Side-chain preferences of a minibinder for the terminase small subunit

This site on the terminase small subunit poses a mixed chemical problem. A proline-rich stretch of loop and short strand lies beside a helical surface, and its aromatic and aliphatic side chains are interspersed with arginines. A binder has to cover the nonpolar patches while accommodating the charges between them.

Target sequence: MKISDNDKQVIKERKRLLEIYKDIPEDKLKVAEGLIIQAARLRIMLDYMWKDIQENGEYAMFQQTDKAPPYERERPVARLYTTRDQSYQRVIKQLSDLLPKENKEEDNKKRRTSSDLL

Starting design, a 75-residue helical minibinder: SKDDKDKLKKMSDEEIDEFKKEQRKPYKKEVKNLLKKLKEEFGVSDDKLDSFYKLLMDDHDDEMKDYIKDVLSSQ

Predicted complex (target, then binder):
């Protein structure tokens, strides 16, 4: 069975994330597995898009006729990158919420207010 | 540029319509090339590709409309 280079990178990223989550409770791990697949696919797609943007820029000149002025416009890859990155960040946040409480307690200490105390 | 905007202000309604059509063609081509790549390299489903196409083309059409409106209203 043929596997593309991007599929290999997705599998590698999926394995990396799964290792981080291997010791969480099994009911949470089943939820995390679905989110890990989504995160891995988005990560590799975003890396591809970012490389295109870095090599070719965020904007391009679009002109087909000498009679009309050229018009500089954000390239489709740059526009779509924004929406894919937002989706990725939402998935990463959901995954972060599944990690052990000790990491959340450090973050929660930063977020505690006087109203929480007493 | 200012020179580019001045050229638009001198255009007839027919010339503006042709400008919109001509600017849409190369953008649409780049959209199709990107979506073909996403399907072939990343296995993106046809339903998602249709959604991306609509998003990108609608965004382009809206920005072109606003650009022309802003240029013409500055007269």
């Amino acid at each position: 069975m043929k596997i593309s280079d991007n599929d290999k990178q997705v599998i590698k990223e999926r394995k990396r994330l799964l290792e981080i989550y291997k010791d969480i409770p099994e009911d949470k791990l089943k939820v995390a597995e679905g989110l890990i697949i989504q995160a891995a696919r988005l990560r590799i797609m975003l890396d591809y898009m970012w490389k295109d943007i870095q090599e070719n820029g965020e904007y391009a000149m679009f002109q087909q006729t000498d009679k009309a002025p050229p018009y500089e416009r954000e390239r489709p890859v740059a526009r779509l990158y924004t929406t894919r990155d937002q989706s990725y960040q939402r998935v990463i946040k959901q995954l972060s919420d599944l990690l052990p409480k000790e990491n959340k307690e450090e973050d929660n200490k930063k977020r505690r207010t006087s109203s929480d105390l007493l | 540029s200012k020179d580019d905007k001045d050229k638009l202000k001198k255009m007839s309604d027919e010339e503006i319509d042709e400008f919109k059509k001509e600017q849409r063609k190369p953008y649409k081509k780049e959209v199709k090339n990107l979506l073909k790549k996403l399907k072939e390299e990343f296995g993106v489903s046809d339903d998602k590709l249709d959604s991306f196409y609509k998003l990108l083309m609608d965004d382009h059409d809206d920005e072109m409309k606003d650009y022309i409106k802003d240029v013409l209203s500055s007269q």

All structures and binding outcomes here are computed, with none measured in an assay. Every swap is in the binder, and each candidate is compared with the baseline, the best design up to that point.

Carrying F19G, the binder is predicted to bind far worse than the baseline. F19, in the binder's second helix, rests against target A68 and P69, and the variant has no reliable pose. Glycine removes the ring and tends to destabilize helices, and either effect could explain the loss.

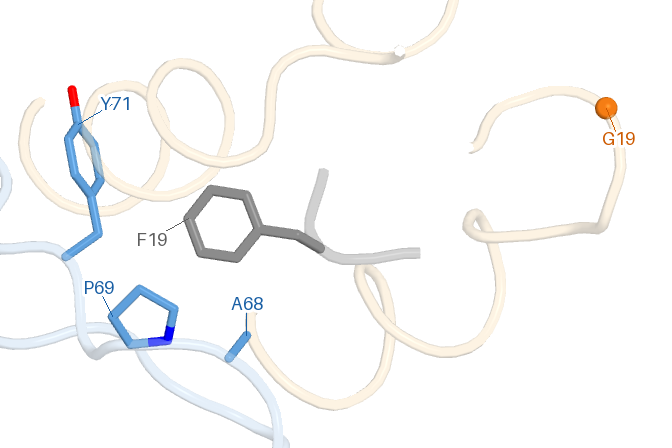
F19G overlaid on the baseline pose near target A68, P69 and Y71, with the old side chain gray, the new residue orange and target residues blue. Only one of the repeated predictions is pictured each time, with dashes for its possible hydrogen bonds; the text counts only contacts that most of the models share.

If K25Y+L56N is made, binding is likely to be much poorer. Binder K25 only grazes target Q64, whereas L56, in the third helix, lies against target P76 and R79. The model finds no dependable arrangement. A polar amide in place of that leucine is a plausible cause, but the swaps are not separated.

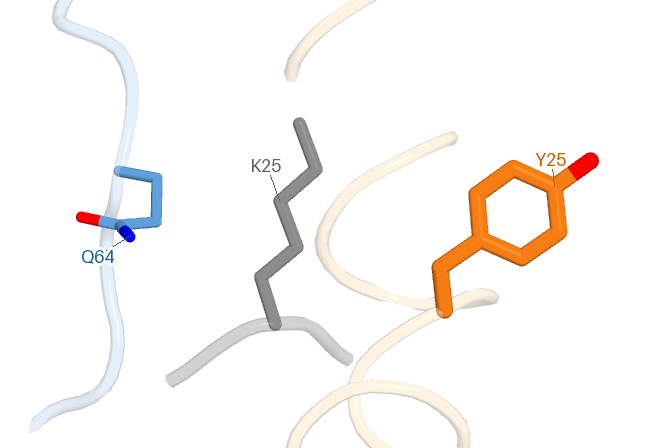
K25Y overlaid on the baseline pose beside target Q64.

Next is the binder carrying M11T+V31I, which is expected to underperform the baseline by a wide margin. Binder loop residue M11 contacts target A68, and V31 contacts target P76. The variant's placement is uncertain. Threonine shortens one side chain and isoleucine enlarges the other, so lost reach or crowding may be involved.

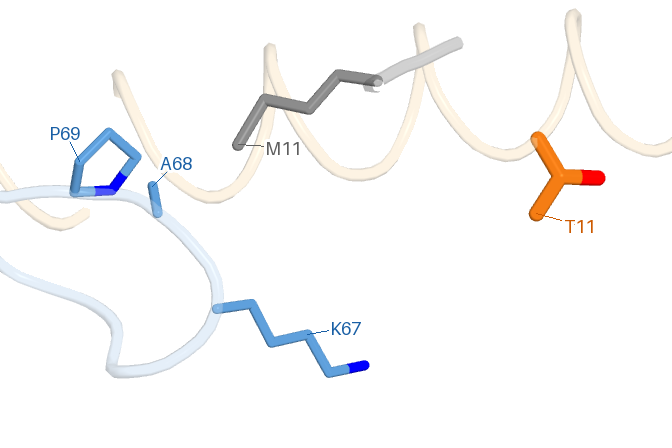
M11T overlaid on the baseline pose near target K67, A68 and P69.

For P26F+E30W, the computed association is about on par with the baseline. Binder F26 keeps the proline's contact with target F62 but not Q64. W30 gives up a salt bridge to target R75 and spreads across A60, R73, R75 and P76. Binder Y27 loses target F62, and binder D59 loses its salt bridge to R73. The gains and losses may cancel, and the baseline stays.

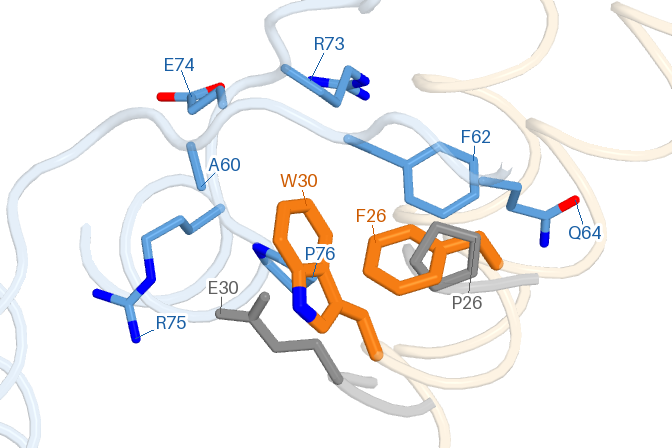
P26F+E30W with target A60, F62, Q64, R73, R75 and P76.

The E30R+F42I variant is dropped, with far weaker predicted binding. It yields no trustworthy pose. Arginine puts a positive charge where binder E30 pairs with target R75, and isoleucine replaces a ring nestled among target N6, I44, M45 and Y48. Either repulsion or poorer filling could be responsible.

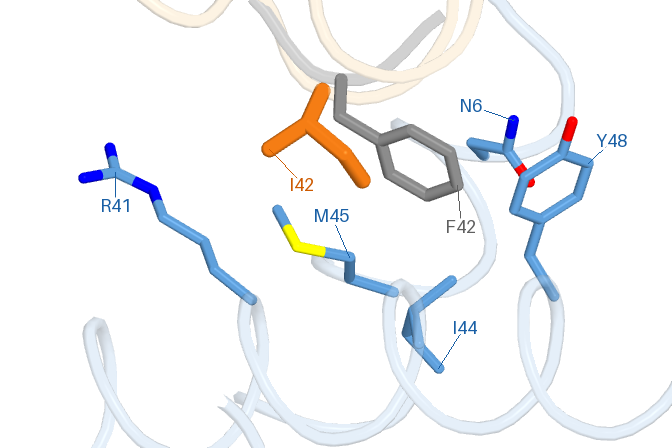
F42I overlaid on the baseline pose among target N6, R41, I44, M45 and Y48.

If E30N is introduced, binding is predicted to improve. The smaller, neutral side chain gives up the salt bridge to target R75, keeps P76 and adds F62. That ion pair therefore appears dispensable, perhaps because the new packing compensates. E30N enters the baseline.

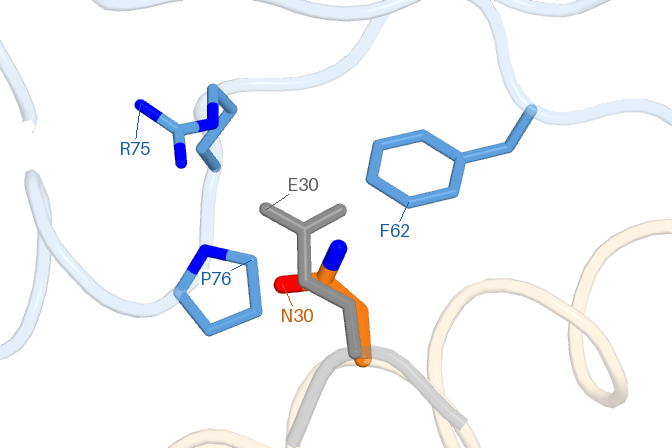
E30N with target F62, R75 and P76.

Carrying E22L+Q23R+H60E, the binder is modelled to bind much worse than the new baseline. Binder E22 lies against target Q64, while Q23 hydrogen-bonds to the backbone of target P69 and contacts Y71. Binder H60 only brushes target R73. No convincing complex forms in the model. Arginine may be unable to reproduce the glutamine's backbone bond, although the other swaps could contribute.

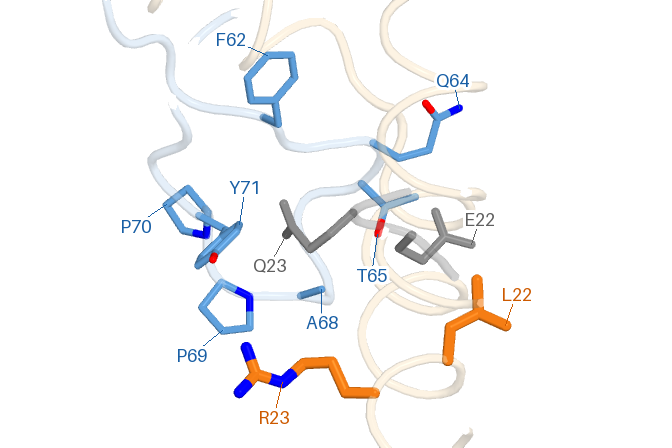
E22L+Q23R overlaid on the baseline pose near target F62, Q64, P69 and Y71.

With E41D+E63F, binding is likely to be far poorer. Binder D41 loses a backbone-mediated hydrogen bond to target N6 and touches I3 instead, while F63 adds target Y71 to an existing R73 contact. Binder N30 loses target F62, and binder F42 loses Y48. These losses may outweigh the gains, which include binder L34 reaching target L80 and a backbone hydrogen bond between binder D59 and target R73.

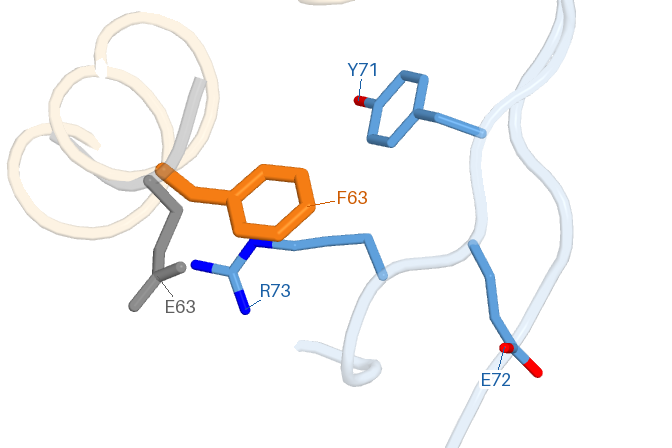
E63F with target Y71, E72 and R73.

The candidate carrying D4I+L38Y+Y67F falls far short of the baseline in predicted binding. In the binder's first helix, D4 sits against target P69 and P70, whereas I4 only skims P69 and Y71. Binder Y38 retains target M45 and M49, but F67 lacks the tyrosine's steady contact with target Y71. Binder F19 also loses P69. A looser hold on this stretch is a plausible explanation, despite a new hydrogen bond from binder E41 to target N6.

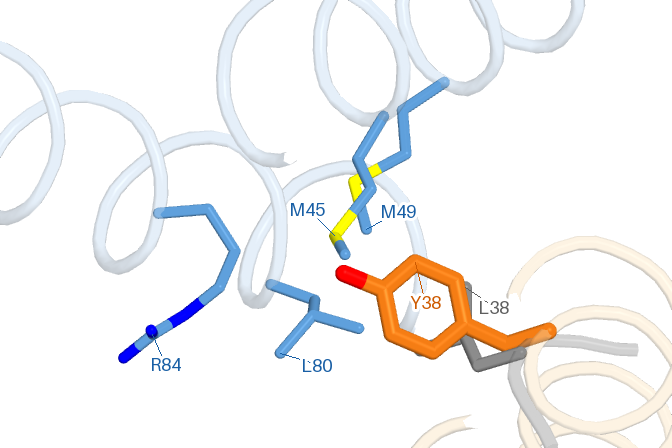
L38Y with target M45, M49, L80 and R84.

For Q23P, the predicted association is strongly disfavored relative to the baseline. The variant has no well-defined pose. Proline cannot supply the glutamine's hydrogen bond to the target P69 backbone and can kink the binder's second helix, so the cost may lie in both contact and fold.

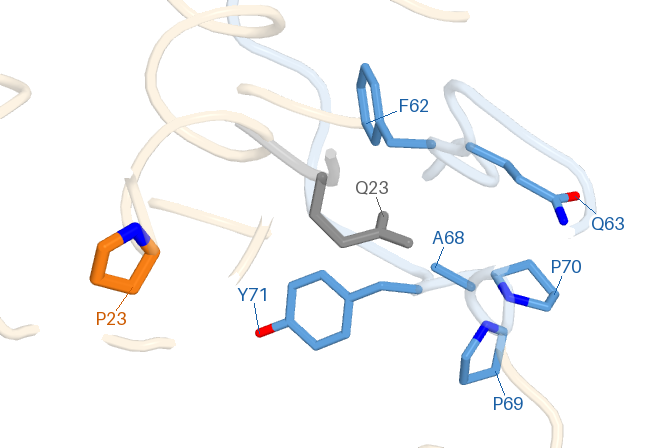
Q23P overlaid on the baseline pose near target F62, P69, P70 and Y71.

The M11V+K25Y+Y67A variant is set aside, as it is computed to bind far worse. The model cannot place it reliably. In the baseline, binder M11 hardly reaches target P69 and K25 has no persistent partner, while Y67 leans on target Y71. Removing that ring is the clearest interface change, though K25Y also appears in an earlier poor candidate.

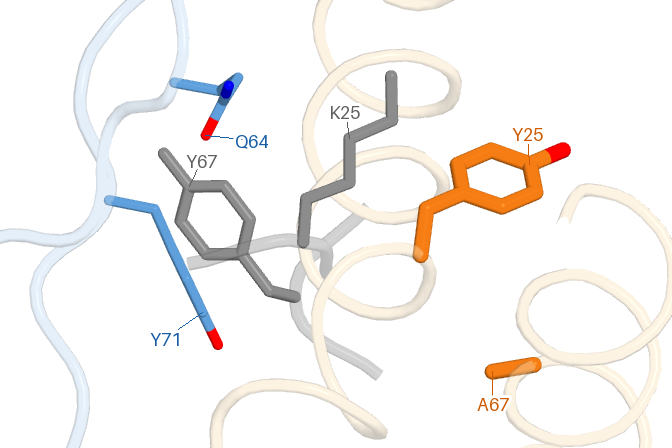
K25Y+Y67A overlaid on the baseline pose with target Q64 and Y71.

If L38F+L55M is introduced, binding is expected to weaken sharply. Binder F38 keeps target M45 and M49 and adds L80, while M55 firms up marginal contacts with target L80 and T83. Binder L56 also gains L80, and E41 gains a hydrogen bond to target N6. These contacts do not explain the result.

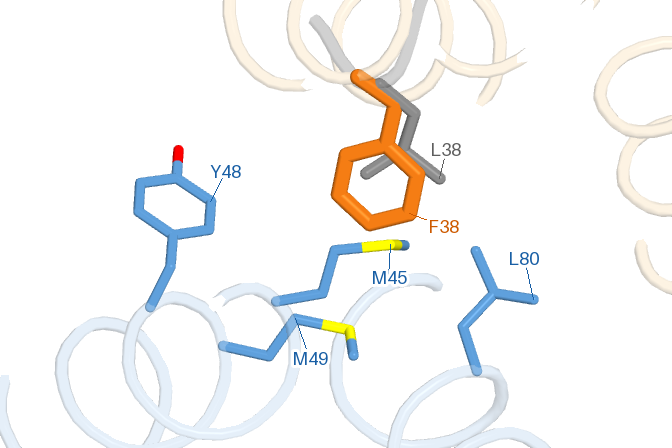
L38F with target M45, Y48, M49 and L80.

Carrying F19W+N30E+D59H, the binder is predicted to bind better than the baseline. Binder W19 exchanges target A68 for Y71, keeps P69 and hydrogen-bonds to its backbone, a bond that an indole can donate and a phenyl ring cannot. The restored E30 keeps target P76, leaves F62 and pairs with R73. Binder D59 forms salt bridges with target R73 and R79 but sits near the like-charged E74, whereas H59 hydrogen-bonds to both E74 and R79. Elsewhere, binder K7, L34 and E41 gain contacts with target P69, L80 and N6, respectively, while Y27 loses F62. The backbone bond and reduced repulsion may both help, but no swap is isolated. All three are carried forward.

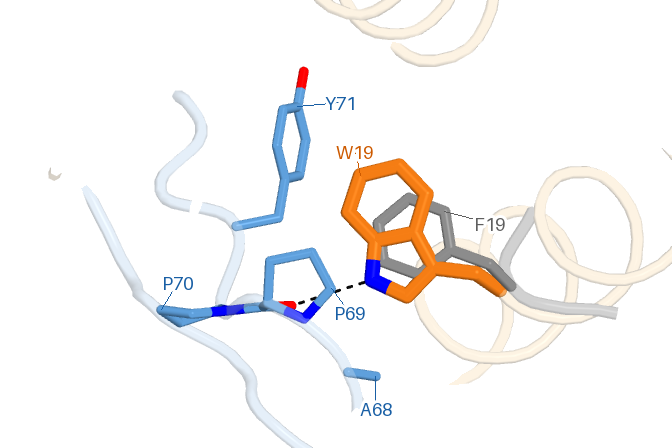
F19W with target A68, P69, P70 and Y71.

If L8M is made, binding is likely to be much poorer. Binder L8 rests on target P69, and the methionine variant has no credible pose. The swap is conservative, so that contact alone does not explain so large a drop. The branched leucine may help hold the first helix in position.

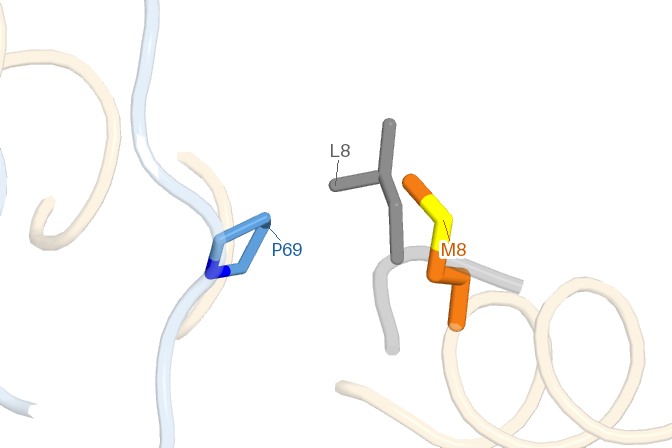
L8M overlaid on the baseline pose beside target P69.

The binder carrying K7M+F52D is predicted to outperform the baseline. Binder M7 gives up the lysine's hydrogen bond to the target D66 backbone, but lies along K67 and A68 as well as P69. Binder D52 keeps contact with target L80 and turns packing against R84 into a salt bridge. Binder L38 gains target Y48, and F42 gains a backbone hydrogen bond with target R41. Broader loop coverage and charge pairing are both plausible contributors, and the two swaps join the baseline together.

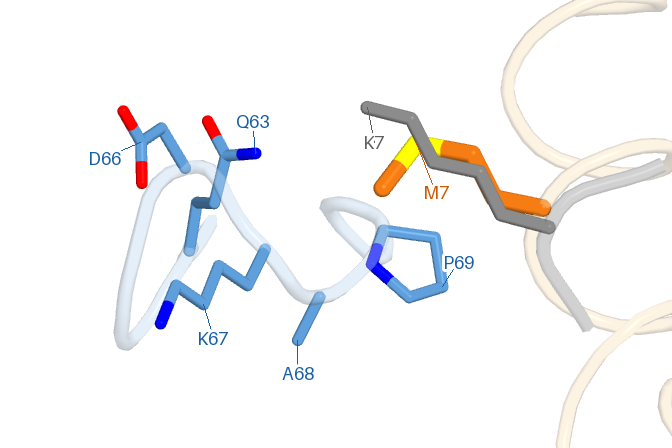
K7M with target Q63, D66, K67, A68 and P69.

For D4F+E30M+K48D, the modelled association is disfavored relative to the baseline. Binder F4 moves from target P70 to A68 and P69, while binder M7 loses both of those partners and M11 loses P69. Binder M30 contacts target F62, R75 and P76 but forfeits the R73 salt bridge. Binder D48 removes a positive charge near target R84 without gaining a steady contact. The phenylalanine may displace its neighbors, and the lost ion pair may add to the cost.

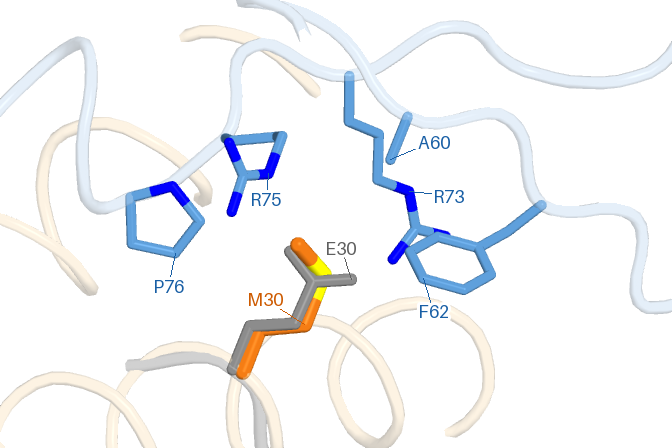
E30M with target A60, F62, R73, R75 and P76.

The best design overall carries K7M+F19W+F52D+D59H, with binder position 30 back at its original glutamate. It has a confidently modelled interface and is predicted to bind far better than the starting design.

Final sequence: SKDDKDMLKKMSDEEIDEWKKEQRKPYKKEVKNLLKKLKEEFGVSDDKLDSDYKLLMDHHDDEMKDYIKDVLSSQ

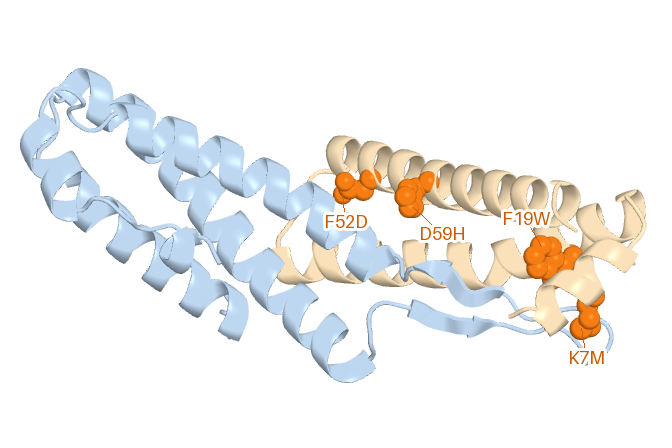
The final complex, with the target pale blue, the binder pale orange and side chains that differ from the start as orange spheres.

The predictions favor close coverage of the target's K67 to Y71 stretch. This comes from binder M7, L8 and M11, a large aromatic at 19, glutamine at 23 and tyrosine at 67, with W19 and Q23 hydrogen-bonding to the target backbone. In the favored design, binder Y27, V31, L34 and L56 surround target P76, while L38 and F42 cover target M45 and Y48.

At the charged positions, the predictions favor polar partners: binder E30 for target R73, H59 between target E74 and R79, and D52 for target R84. Asparagine also suits position 30, and most of these preferences rest on combined swaps. The clearest changes to avoid are glycine at binder 19, proline at 23 and methionine at 8, each strongly disfavored on its own. With less certainty, the predictions also argue against aromatics at 38, large hydrophobic residues at 4, tyrosine at 25 and replacing Y67.